# Antibody Fv variants against a lambdoid prophage tail fiber assembly protein

Target, the tail fiber assembly protein from a lambdoid prophage of Enterobacteriaceae: MPAVEAAEAQRQSLIDAAMASISLIQLKLQAGRKLTQAETTRLNAVLDYIDAVTATDTSTAPDVIWPELPEA

Starting Fv, with the heavy chain (HC) and light chain (LC) each numbered sequentially: VH: QVELVQSGAEVKKPGESLKISCKGSGYTFTDKLLGWVRQAPGKGLEWMGIISPKNGNTRYSPSFQGQVTISADKSISTAYLQWSSLKASDTAMYYCARVSGEYESSDFDYWGQGTLVTVSS VL: DIALTQPASVSGSPGQSITISCTGTSSDGGRFDYISWYQQHPGKAPKLMIYEDSKRPSGVSNRFSGSKSGNTASLTISGLQAEDEADYYCSSQEIIKSIPVFGGGTKLTVL

All structures and binding effects here were computed, and experiments would be needed to confirm them.

## 1. LC Y34N

LC Y34N, in CDR-L1, was predicted to impair binding and was not kept. The tyrosine had rested against target T36, whereas the variant could not be placed reliably on the target. A small amide probably could not replace the ring's broad packing surface.

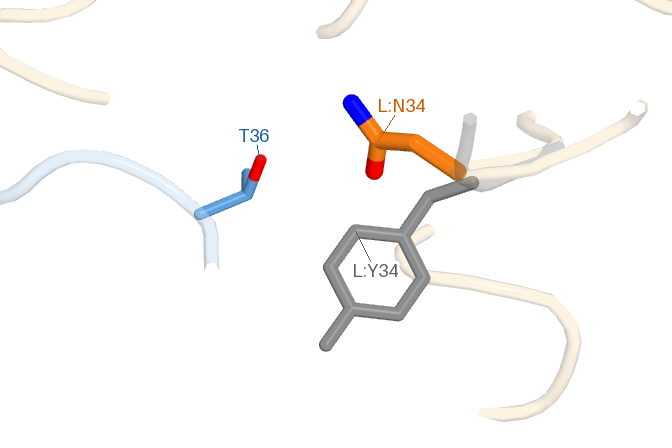
LC Y34N overlaid on the parent pose near target T36, with the old side chain gray, the new one orange and the target blue. In every panel, a dashed line is a polar contact in that particular model; only those that persist from model to model count as bonds in the text.

## 2. LC D33H

Predicted binding was weaker with LC D33H, so the parent sequence stood. This CDR-L1 aspartate had packed against and hydrogen-bonded to target T36, despite lying near the like charge of target E39. The variant gave no dependable binding mode, perhaps because the bulkier ring disturbed that fit.

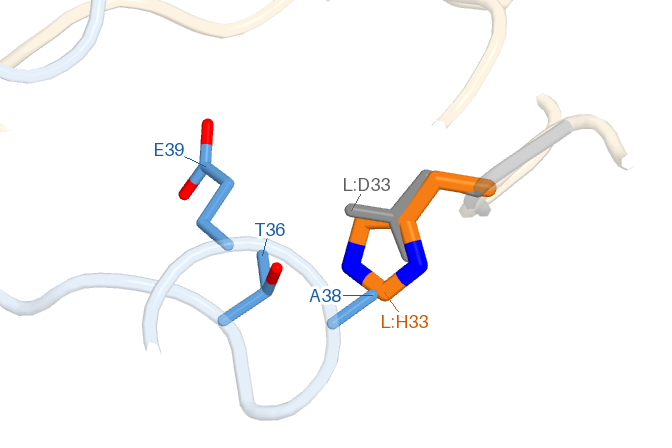
LC D33H overlaid on the parent pose, with target T36, A38 and E39.

## 3. HC N57V

The CDR-H2 mutation HC N57V reduced predicted binding and was dropped. Asparagine had formed a hydrogen bond with target Q30, and with valine the model settled on no clear complex. Valine branches right next to the backbone, which may have suited this loop poorly.

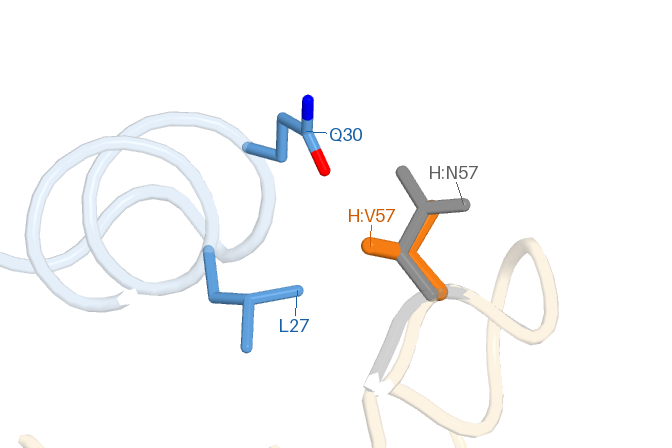
HC N57V overlaid on the parent pose, with target L27 and Q30.

## 4. LC D33E

LC D33E was predicted to diminish binding and was set aside. The variant's placement was too uncertain to assign contacts. Glutamate preserved the charge, so its extra methylene was the likely difficulty where aspartate had fitted against target T36.

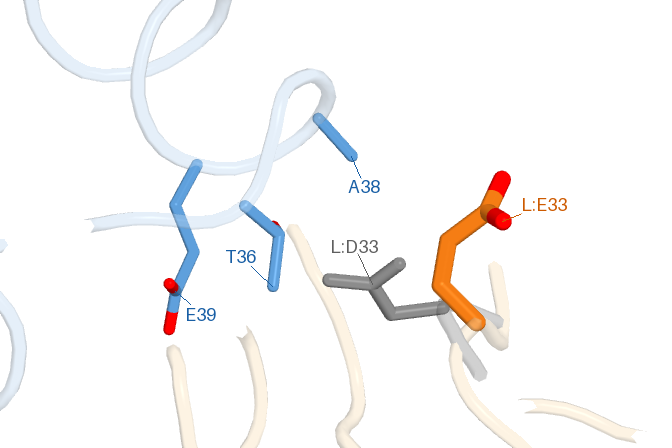
LC D33E overlaid on the parent pose, with target T36, A38 and E39.

## 5. HC N57L

With HC N57L, predicted binding was essentially unchanged, and asparagine stayed. Leucine gave up the hydrogen bond to target Q30 and leaned against target L27 instead. Hydrophobic packing apparently offset the polar loss, an exchange that the shorter valine may have been unable to make.

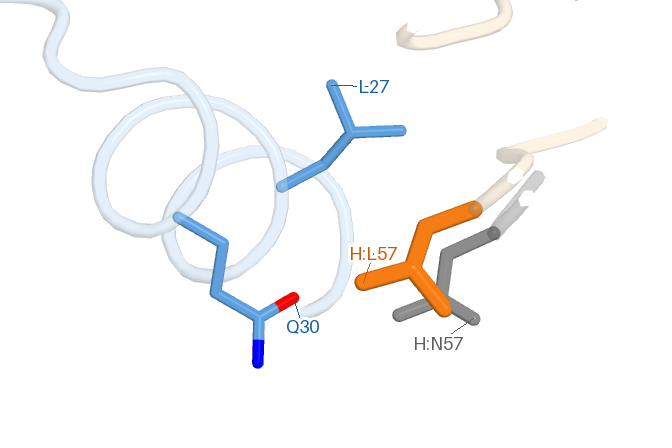
HC N57L beside target L27 and Q30.

## 6. LC P100I

LC P100I, in CDR-L3, was predicted to boost binding greatly, and this variant became the parent sequence. Proline had packed against target L24, yet isoleucine only grazed it. Around it, LC Q93 gained packing with that leucine and LC S98 gained a hydrogen bond to its backbone, while HC I50 lost contact with it.

The benefit therefore seemed indirect. Proline restricts backbone geometry, and replacing it may have let the loop settle better against the target helix.

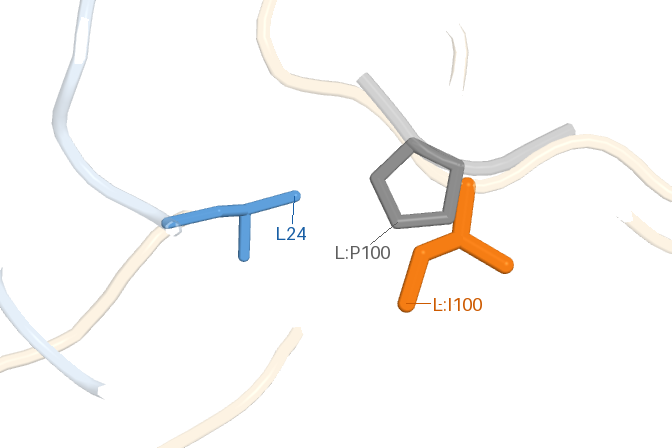
LC P100I beside target L24.

## 7. LC Q93E

Predicted binding stayed about level with LC Q93E, which was not adopted. The CDR-L3 glutamine had touched target L24 and hydrogen-bonded to target E39. Glutamate packed against both, but lost the hydrogen bond and brought two negative charges together. The added packing may have balanced those costs.

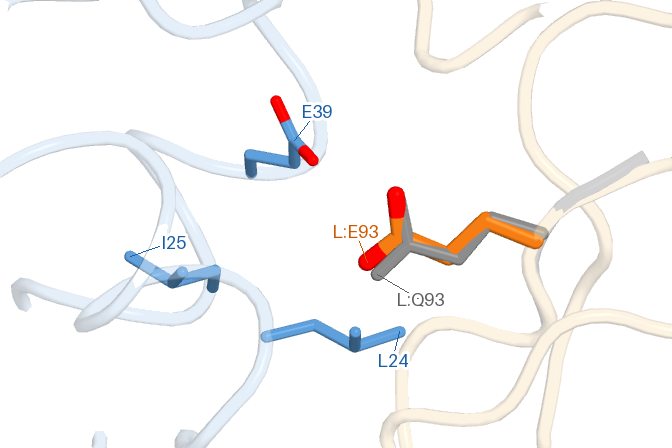
LC Q93E with target L24, I25 and E39.

## 8. HC L33V

The modelled interface deteriorated sharply with HC L33V, and leucine was retained. From CDR-H1, it had nestled against target L27, K28 and A31, while the variant had no trustworthy bound arrangement. Valine is also hydrophobic, so reach and shape probably mattered at this helical patch.

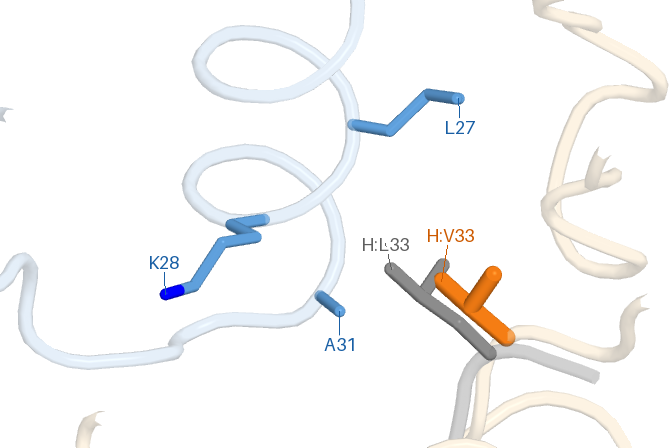
HC L33V with target L27, K28 and A31.

## 9. HC E104S

HC E104S, in CDR-H3, weakened predicted binding and was discarded. Glutamate had made a backbone hydrogen bond to target K28 and packed against target T36, but serine scarcely reached either.

HC S100, Y103 and S105 also lost their backbone hydrogen bonds to target R33. New ones linked HC G101 to target R33 and HC Y103 to target K28, while HC K32 came near the like charge of target R33. The longer side chain may have helped hold the loop in a more favorable register.

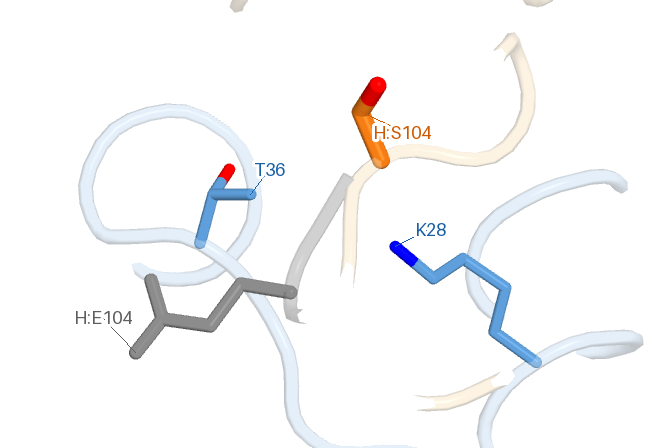
HC E104S with target K28 and T36, the parent binder overlaid on the new pose.

## 10. LC Y34T

Predicted binding was reduced by LC Y34T, leaving the parent sequence in place. Threonine lost the tyrosine's packing against target T36 and found no lasting contact of its own, although HC I50 regained target L24. Together with the asparagine variant, this suggested that small side chains could not span the gap.

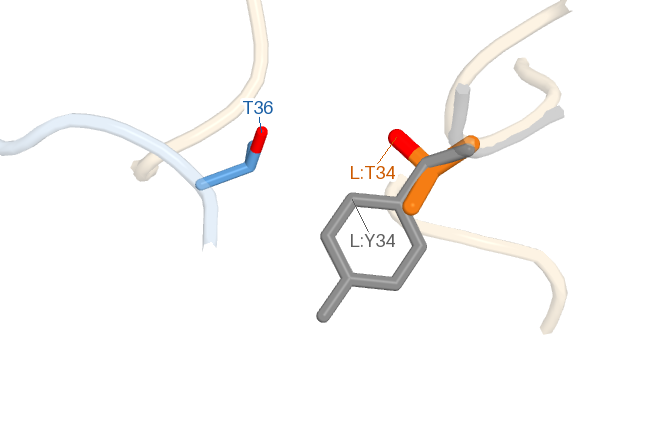
LC Y34T beside target T36.

## 11. HC S106I

The modelled interface improved with HC S106I, which was carried forward. This CDR-H3 serine had only brushed target K28. Isoleucine packed against target L24 and K28, and LC I100 now also engaged target L24. The larger nonpolar side chain probably filled spare room beside the leucine and the aliphatic stem of the lysine.

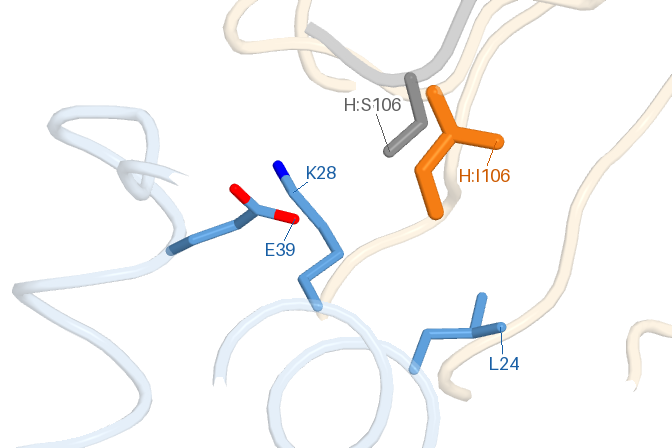
HC S106I with target L24, K28 and E39.

## 12. HC S100N

HC S100N made no appreciable difference to predicted binding, and serine was kept. Both residues formed a backbone hydrogen bond from CDR-H3 to target R33. A main-chain contact can be indifferent to the side chain, which plausibly explained the tolerance.

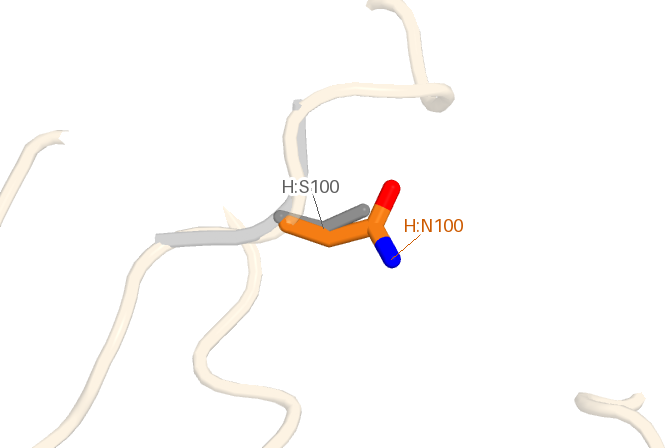
HC S100N, with no target residue near enough to be drawn.

## 13. LC I100W

LC I100W was predicted to impair binding and was not retained. Isoleucine had by now packed against target L24, whereas tryptophan made only glancing contact. The rigid indole was probably too bulky to sit well here, so simply avoiding proline did not appear sufficient.

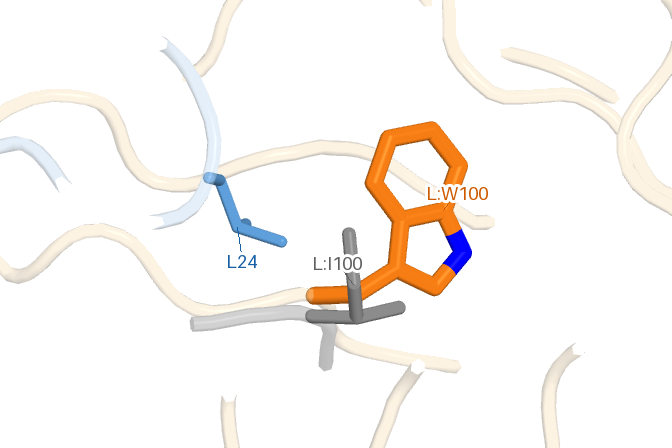
LC I100W beside target L24.

## 14. HC S52L

Predicted binding was stronger with HC S52L, and the mutation joined the parent sequence. In CDR-H2, serine had hardly met target L27. Leucine lay against target Q30 and A31, and HC K54 gained a hydrogen bond to the backbone of target Q30. Covering the end of this helix with a nonpolar side chain may also have steadied the neighboring polar contact.

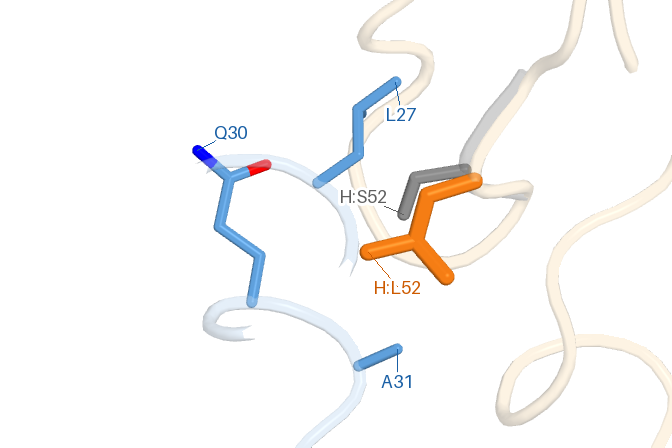
HC S52L with target L27, Q30 and A31.

## 15. LC D33E

On the updated parent sequence, LC D33E again reduced predicted binding and was dropped. This time glutamate reproduced the aspartate's hydrogen bond and packing with target T36, still close to target E39. Hydrogen bonds also appeared from HC R59 to target S23 and from LC S98 to the backbone of target S21. These contacts did not explain the decline.

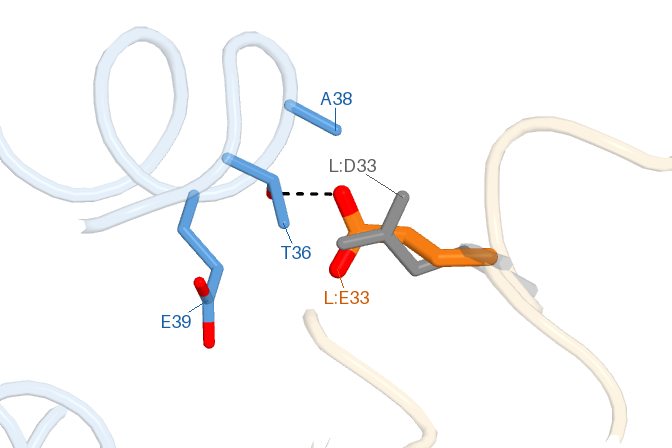
LC D33E with target T36, A38 and E39.

## 16. LC D33N

LC D33N was predicted to diminish binding, so aspartate remained. Asparagine preserved the hydrogen bond and packing with target T36 while removing the like charge near target E39. HC R59 gained a hydrogen bond to target S23, and LC R31 and I95 gained packing with target A38. The contacts offered no reason for the loss, but showed that relieving an apparent repulsion need not help.

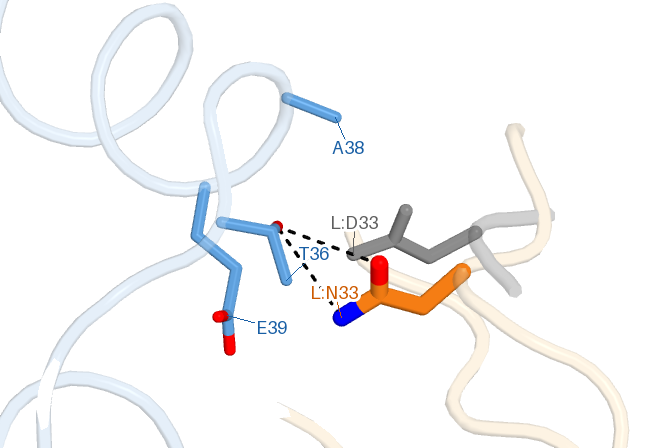
LC D33N with target T36, A38 and E39.

## Final sequence and target preferences

The best-ranked variant was LC P100I + HC S106I + HC S52L. Its predicted binding was much stronger than that of the starting Fv, and its interface was modelled with confidence.

Final Fv: VH: QVELVQSGAEVKKPGESLKISCKGSGYTFTDKLLGWVRQAPGKGLEWMGIILPKNGNTRYSPSFQGQVTISADKSISTAYLQWSSLKASDTAMYYCARVSGEYESIDFDYWGQGTLVTVSS VL: DIALTQPASVSGSPGQSITISCTGTSSDGGRFDYISWYQQHPGKAPKLMIYEDSKRPSGVSNRFSGSKSGNTASLTISGLQAEDEADYYCSSQEIIKSIIVFGGGTKLTVL

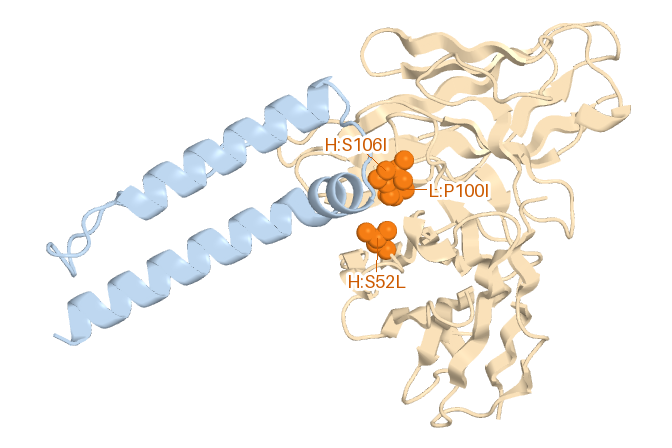
The whole final complex, with the target pale blue, the binder pale orange and the side chains of LC P100I + HC S106I + HC S52L as orange spheres.

The predictions favored aliphatic side chains of sufficient reach along the target helix from L24 to A31. LC I100 and HC I106 met target L24, HC L33 covered target L27, K28 and A31, and HC L52 extended the packing to target Q30.

Around that patch, the favored design kept CDR-H2 hydrogen bonds to target Q30 and CDR-H3 backbone hydrogen bonds to target K28 and R33, with glutamate preferred over serine at HC 104. Target T36 was best served by a short acidic residue at LC 33 and a large aromatic one at LC 34. HC N57L, HC S100N and LC Q93E were tolerated without benefit.

The predictions argued against valine at HC 33 or HC 57, proline or tryptophan at LC 100, small polar residues at LC 34, and even conservative replacements of LC D33.